Mutational analysis of a minibinder against a 4Fe-4S cluster-binding protein

The target was a 4Fe-4S cluster-binding domain-containing protein from Pseudomonadota.

Target sequence: MKCYNCDVVLNDVPGEISLAFAIAGCQLGCRGCFWQSLQAASVYELSDELFVEKLMHVRDFISCVLFYGGEWQLTELVSKLKIAHEQGLKTCLYTGRQFISDKICQHLDFIKTGAYREDLGGLTSPITNQRLTSLVTGEDLTHLFQHVLPISGRRAV

Starting binder sequence: NEKRELIREIRELAREAIRLGRLTESTAEAFFEFFRAMESGESFKKAKKKAKELIKAFKELLAQQ

Backbone model:
């Protein structure tokens, strides 16, 4: 699976410090989406071996692995979600879809669903169409984003 | 070892501050300053003071209310 970058983020998964991977190849074409601005950017191949290397570099600082996209590459995504769980990390997927395969969901602790709509805003918007859900408890956690401060600027995702 | 224990303590305090919606911009900035110092290979001896100050800051933040 092709990856733009990874970064440690504090405000994307409630109660977690996440290593976030931005996966290339999204075909949703959402207007104003941050990942649309990266369509021409360089990518690298994120193998399982490279994924482990990046995880272990920051392992003591993080509690979660977050994927921005990647559900269109089910086998590669599931492989990495399993690795994260083997390392004792929680997992989260941000998808523009409303529903994804149960084969992916069984390896997720959290999911954000809903395409980015510029008129509705992202998770911090009071009128957002997006939802963040715990797949462990079934709880809708979207309300927790009403008080989140932007740390490195707010991404439209 | 002491380095890993301090990092883990900072991680768990930060997670609690995030969970409770109490993370401030200044405390988040201090967290990333410490993270980047450890990532760049700054000696733990120099970073230990920063780590202890960050732990104190998080504990004060969590004690409010």

All structures and changes in binding described here were predicted computationally, and none was measured in the laboratory.

1. R4H and I7H made a much poorer predicted binder than the starting design, the first reference. In the binder's first helix, Arg4 had formed a salt bridge with target Asp60, which His4 reduced to a hydrogen bond. His7 lay against target Asp60 and Phe61 as Ile7 had, but a polar ring probably suited the phenylalanine less well.

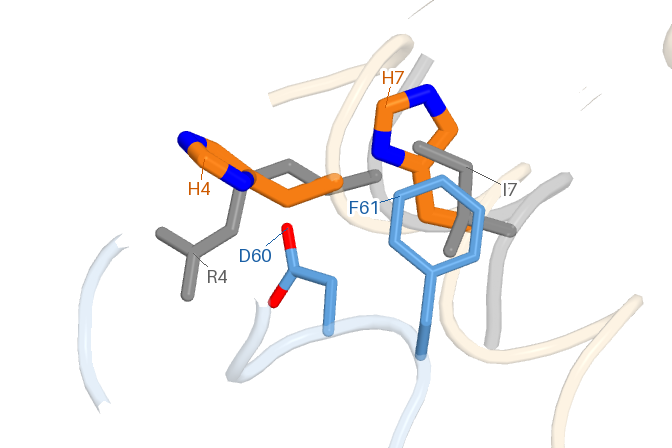
R4H and I7H beside target Asp60 and Phe61, with old side chains in gray, new ones in orange and target residues in blue. In every panel, a dashed line is a polar contact in that particular model; the text follows the consensus of the predictions, so the two can differ.

2. I7W, E25L and F31E were predicted to destabilize the complex severely, and the binder could not be placed reliably. In the reference, Ile7 met target Asp60 and Phe61, Glu25 grazed target Leu149, and Phe31, in the second helix, covered target Leu10, Ile17 and Phe61. Putting a carboxylate against that hydrophobic patch was probably costly, and tryptophan may have crowded position 7.

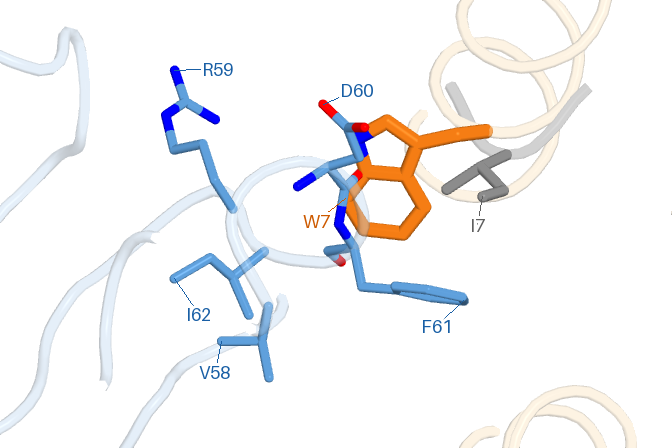
I7W laid onto the reference pose, near target Arg59, Asp60 and Phe61.

3. With I18M, M38V and E39Q, the design was expected to be a stronger binder and became the reference, carrying all three mutations forward. Ile18 had touched target Leu10 and Gly15, and the longer, flexible Met18 also reached Asn11 and Glu16. Val38 kept the contact with target Phe61, while Gln39 added a hydrogen bond to target His57, which Glu39 had only rested against. Either the wider coverage or the new bond could have helped.

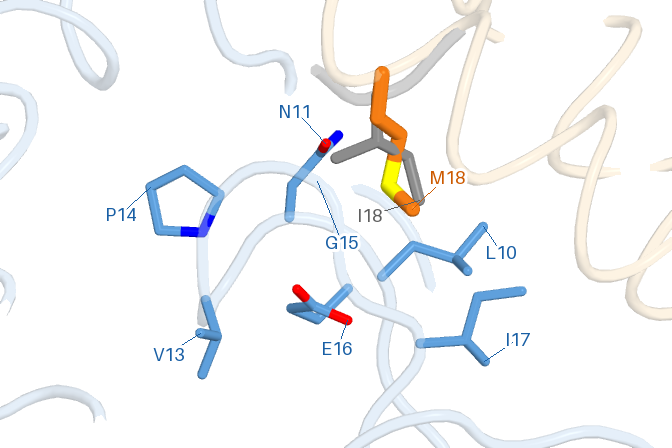
I18M with target Leu10, Asn11, Gly15 and Glu16.

4. E33D, F35H and K46E were predicted to weaken binding. Binder Phe35 had spanned target Val8, Val58 and Phe61, whereas the smaller, more polar His35 reached only Phe61. Binder positions 33 and 46 had no lasting contact with the target before or after, but could have acted through helix stability or charge, so the histidine could not be singled out.

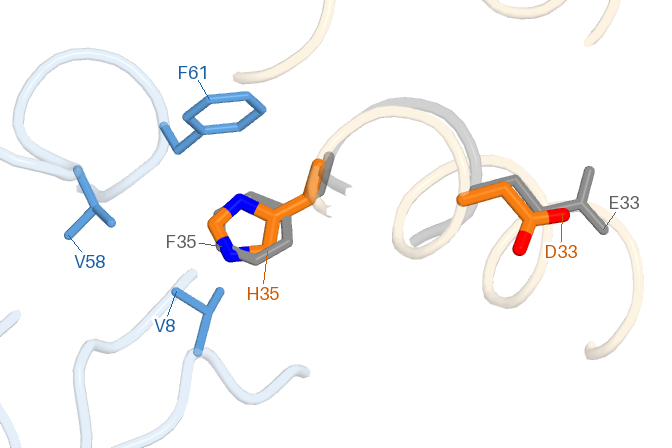
F35H and E33D, with target Val8, Val58 and Phe61.

5. E5R, E12D and E25Q left predicted binding about the same, and the reference was kept. Binder positions 5 and 12 stayed clear of the target, and position 25 merely exchanged a glancing contact with target Leu149 for one with Ile151. Their peripheral location probably explained the tolerance, although binder Arg11 lost its hydrogen bond to the target's Asp60 backbone.

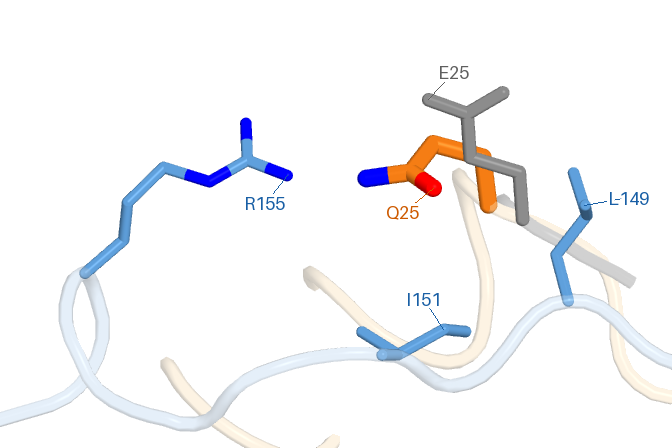
E25Q near target Leu149, Ile151 and Arg155.

6. R15L and M18K made the design far less likely to bind, by the model. Leu15 stayed against target Ile17 and Ser63 but lacked the arginine's salt bridge to Glu16 and hydrogen bonds to Gly15 and Ser63. Lys18 bonded to the target's Leu10 backbone but gave up the methionine's packing against Leu10 and Asn11. A charge at this partly nonpolar site may have been unfavorable, though the two mutations were not separated.

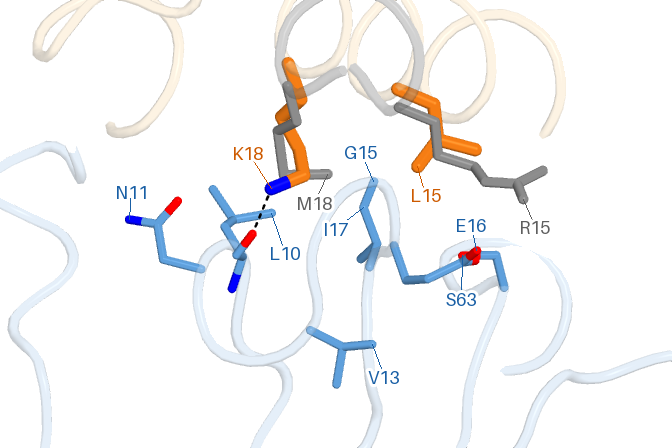
R15L and M18K with target Leu10, Gly15, Glu16, Ile17 and Ser63.

7. F35H and A47T produced no appreciable change in predicted binding and were not retained. His35 again kept target Phe61 while losing Val8 and Val58, and position 47, in the binder's third helix, remained away from the target. Histidine could thus be tolerated at 35, suggesting either that E33D or K46E had contributed in design 4 or that Thr47 compensated here.

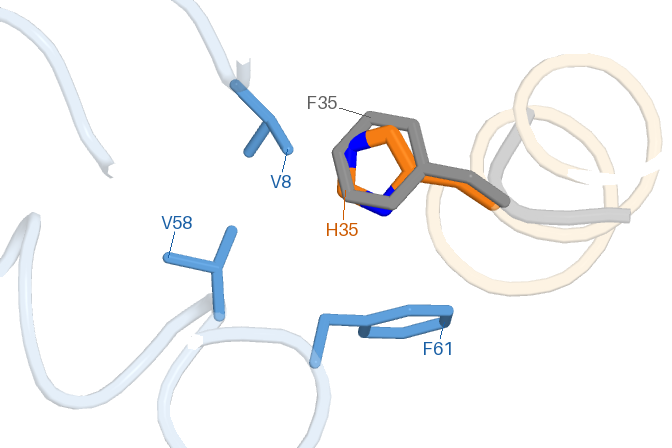
F35H with target Val8, Val58 and Phe61.

8. A much weaker binder was expected from I7L, A28Q and F32L. Leu7 preserved the contacts with target Asp60 and Phe61. Gln28 left target Ile151, the alanine's partner, to lie against Leu10 and form a hydrogen bond with Asn11. Phe32 had covered target Val8 and Leu10, but Leu32 only brushed Val8, so the lost aromatic surface was a plausible cause.

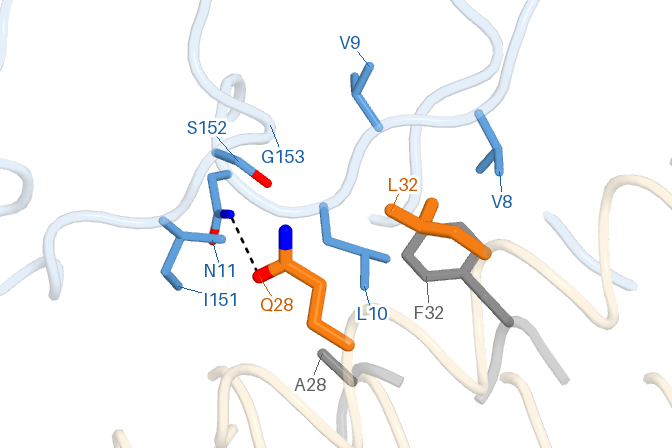
A28Q and F32L with target Val8, Leu10, Asn11 and Ile151.

9. A47T and F58L were predicted to stabilize the complex, and both were carried forward in a new reference. Neither position, both in the binder's third helix, made a persistent contact with the target before or after. Elsewhere, binder Met18 gained target Ile17 and binder Leu23 lost target Leu10. The contacts did not explain the gain, which may have arisen within the binder's own fold.

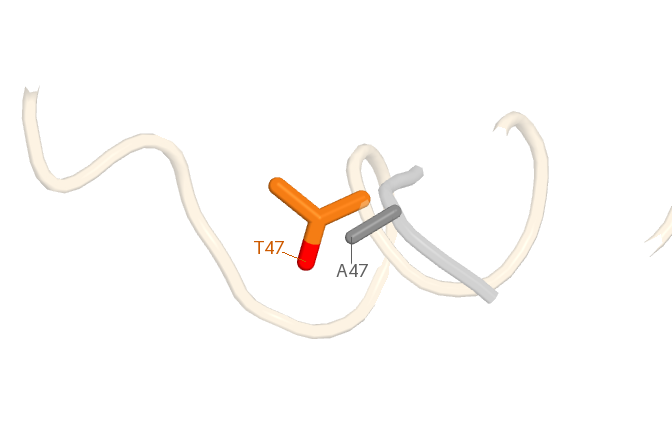
A47T, with no target residue close enough to be drawn.

10. R11K, A28Q and F32L gave a far poorer predicted binder. Lys11 kept the arginine's contacts with target Ile17, Phe61 and Ile62, but its hydrogen bond went to the backbone of Ile62 instead of Asp60. Binder Arg8 also lost the salt bridge it made with Asp60 in this reference. Gln28 again bonded to target Asn11, while Leu32 gave up target Leu10 and Arg154 through Ala156. The resemblance to design 8 cast suspicion on the shared A28Q and F32L pair.

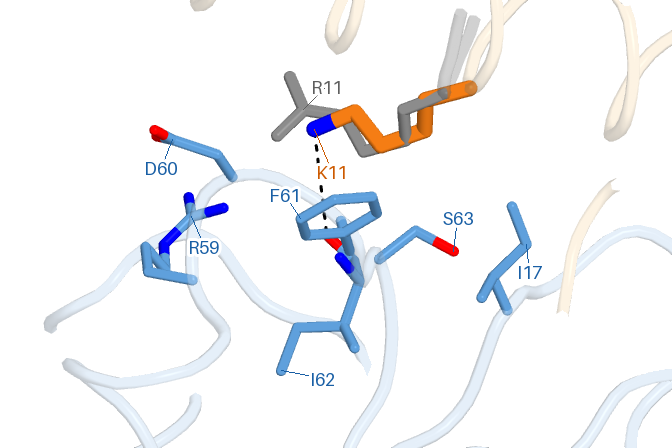
R11K with target Ile17, Asp60, Phe61 and Ile62.

11. R11Y and R36V were predicted to weaken binding greatly. Tyr11 lay against target Phe61, Ile62 and Ser63, losing the arginine's contact with Ile17 and hydrogen bond to the Asp60 backbone. Binder Arg4 and Arg8 both lost their salt bridges to Asp60. Since binder position 36 only skimmed the target in either form, disruption around Asp60 by the rigid ring seemed the likelier cause.

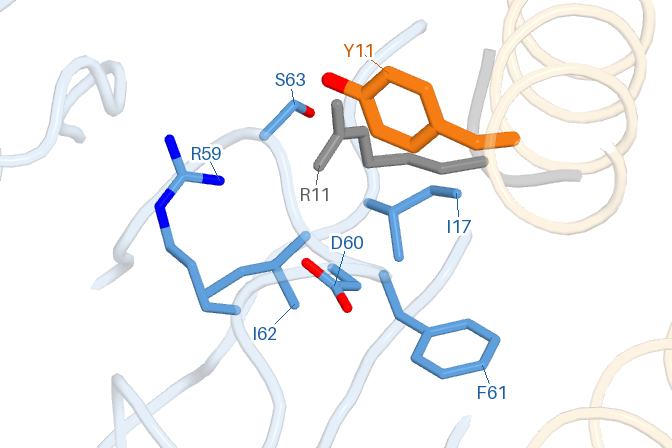
R11Y with target Ile17, Asp60, Phe61, Ile62 and Ser63.

12. By the model, I7P and F35W made binding much less likely. Pro7 touched target Asp60 but no longer Phe61, and binder Arg4 lost its salt bridge. Proline lacks a backbone amide hydrogen and probably distorted the first helix. Trp35 lost target Ala156, but kept Val8, Val58 and Phe61 and added a hydrogen bond to target Asp7, making it the less obvious culprit.

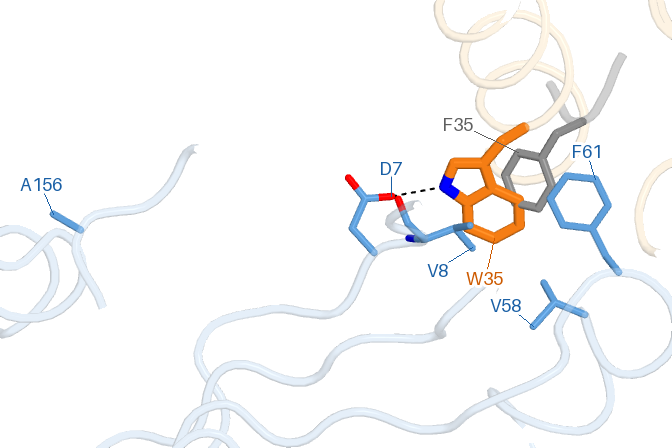
F35W with target Asp7, Val8, Val58, Phe61 and Ala156.

13. R8A and R15Y were expected to yield a much weaker binder. Ala8 was too short to reach the target, so the arginine's salt bridge to target Asp60 disappeared. Tyr15 kept the contact with target Ile17 and the hydrogen bond to Ser63, but not the salt bridge to Glu16. Poorer charge pairing at Asp60, the bulk of the ring, or both may have been responsible.

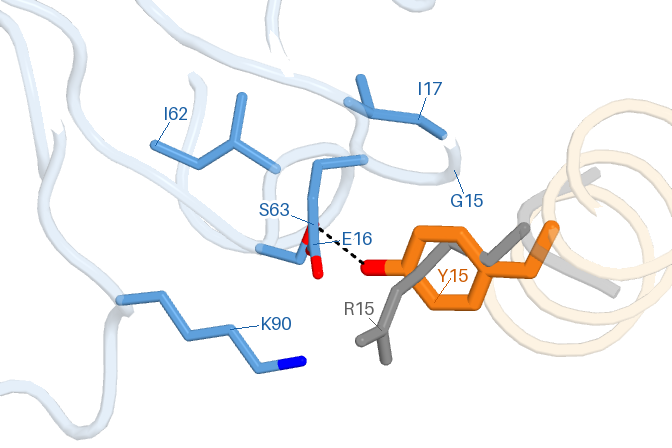
R15Y with target Glu16, Ile17, Ser63 and Lys90.

14. Predicted binding was essentially unchanged by R15M and V38I, and neither was adopted. Ile38 met target Phe61 as valine had. Met15 retained contact with target Ile17 and Ser63 without the arginine's bonds to Glu16 and Ser63, and removed a positive charge near target Lys90. Those bonds therefore appeared dispensable when a flexible, unbranched chain filled the site.

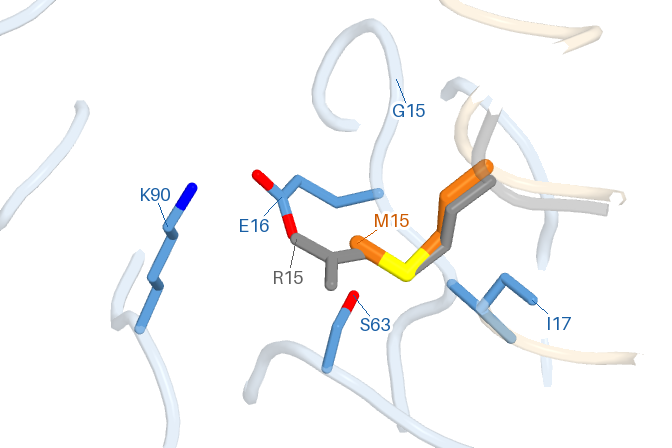
R15M with target Glu16, Ile17, Ser63 and Lys90.

15. F35V and V38T were predicted to destabilize the complex markedly. Val35 reached only target Phe61, abandoning Val8, Val58 and Ala156, while Thr38 put a hydroxyl group near the same ring. Binder Phe31 also lost contact with Phe61. As His35 had been tolerated with similarly limited reach, the damage probably reflected a broader loss of hydrophobic cover over Phe61.

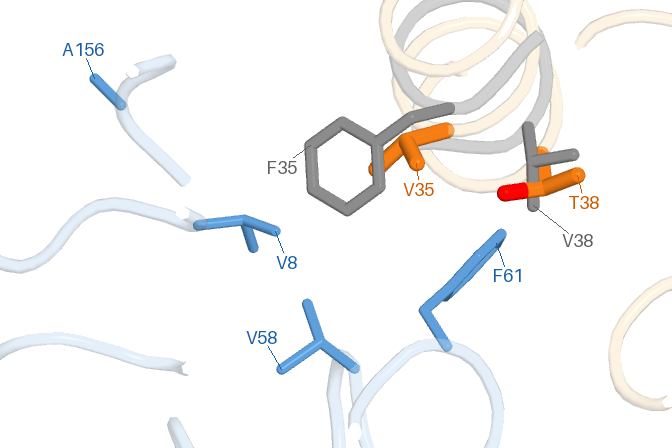
F35V and V38T with target Val8, Val58, Phe61 and Ala156.

16. F34L and F35I gave a predicted binder on a par with the reference, which was kept. Leu34 maintained the contact with target Phe61, and Ile35 held target Val8 and Phe61 while releasing Val58 and Ala156. Sizeable aliphatic side chains could apparently replace these rings, although a new salt bridge between binder Glu29 and target Arg155 may have offset some loss.

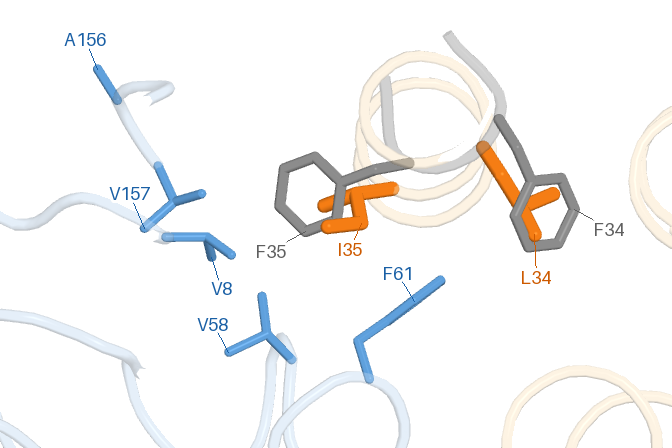
F34L and F35I with target Val8, Val58, Phe61 and Ala156.

17. A28Y, F35L and R36I made a poorer predicted binder. Where Ala28 had touched only target Ile151, Tyr28 also reached Leu10, Leu149 and Gly153 and formed a hydrogen bond with Asn11. Leu35 kept target Val8 and Phe61, like Ile35 before it, and Ile36 settled against target Arg155. Binder Met18 lost target Asn11 and Ile17, so the tyrosine may have gained its contacts at the methionine's expense.

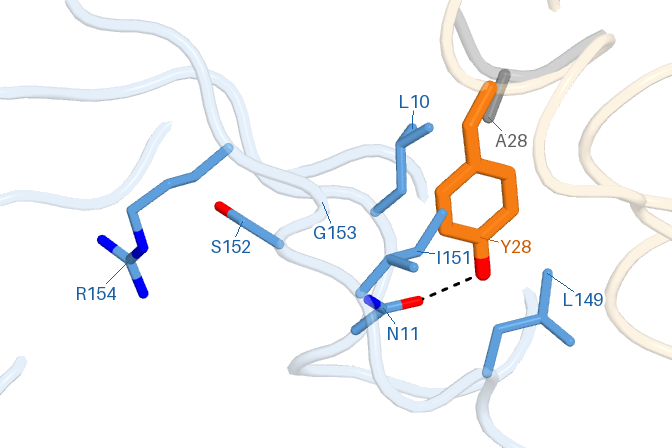
A28Y with target Leu10, Asn11, Leu149, Ile151 and Gly153.

18. R4N and R11N lowered the modelled likelihood of binding. Asn4 scarcely reached target Asp60, and binder Arg8 lost its salt bridge to that residue too. Asn11 of the binder preserved the hydrogen bond to the target's Asp60 backbone and the contacts with Ile17 and Phe61, but not Ile62. The short, neutral amides probably left the aspartate without adequate charge pairing.

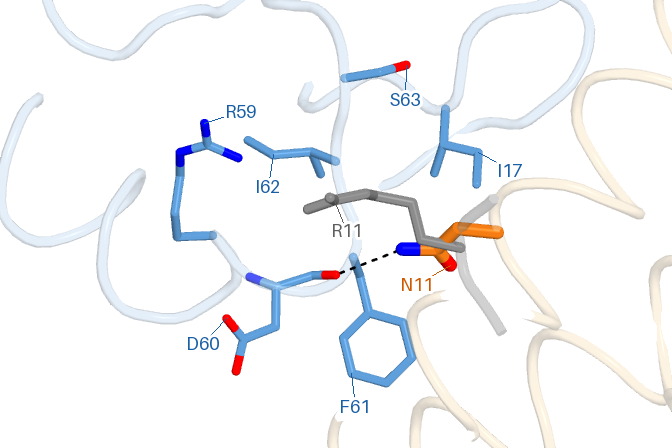
R11N with target Ile17, Asp60, Phe61 and Ile62.

19. I7W, M18Y and F35I were predicted to weaken binding drastically, and no dependable binding arrangement emerged. Ile35 had been tolerated in design 16, pointing to the other two mutations. Trp7, shared with design 2, may not have fitted beside target Asp60 and Phe61, and Tyr18 may have been too rigid to follow the methionine along target Leu10, Asn11 and Gly15 through Ile17.

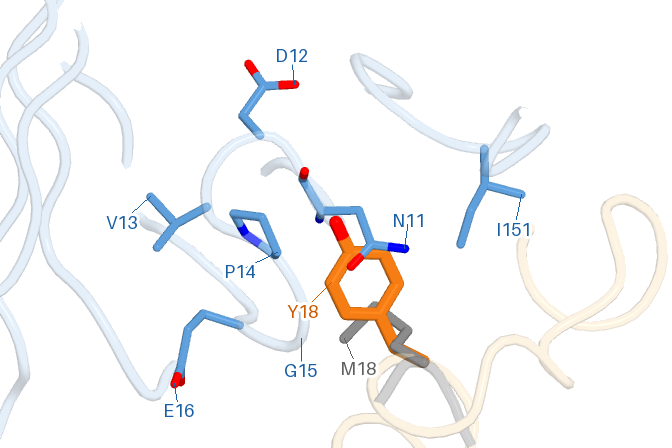
M18Y laid onto the reference pose, near target Asn11, Gly15 and Glu16.

The best overall was design 9, a far better predicted binder than the start, with a confidently modelled interface. It carried I18M, M38V, E39Q, A47T and F58L.

Final binder sequence: NEKRELIREIRELAREAMRLGRLTESTAEAFFEFFRAVQSGESFKKTKKKAKELIKALKELLAQQ

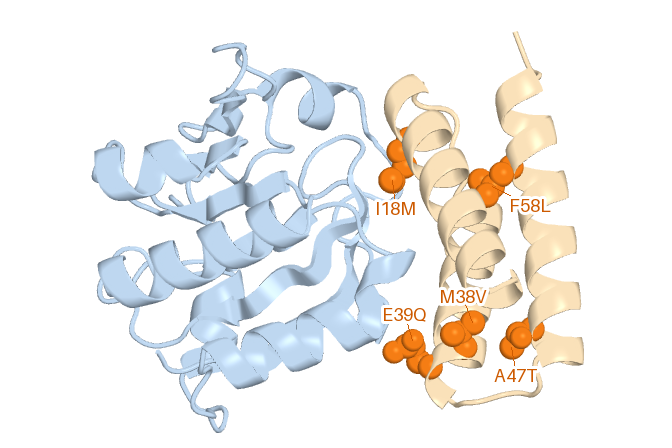
The final complex, with the target in pale blue, the binder in pale orange and side chains differing from the start as orange spheres.

Although mutations were always tested in groups, the predictions favored a consistent interface. Its hydrophobic center was target Phe61, Ile17, Leu10 and Val8, covered by binder Ile7, Phe31, Phe32, Phe34, Phe35 and Val38. Positions 34, 35 and 38 allowed some variation, mainly among sizeable nonpolar side chains, whereas every design that altered 7, 31 or 32 fared much worse. Around target Asp60, the predictions favored arginines at binder positions 4 and 8 for salt bridges, and at 11 for packing and a backbone hydrogen bond. At the edges they favored a long, flexible arginine or methionine at 15, methionine at 18, a small residue at 28, and glutamine at 39 facing target His57. Changes to avoid, on this evidence, were proline or tryptophan at 7, tyrosine at 11, 15 or 18, a new charge at 18 or 31, and thinning the hydrophobic cover at 35 and 38 together.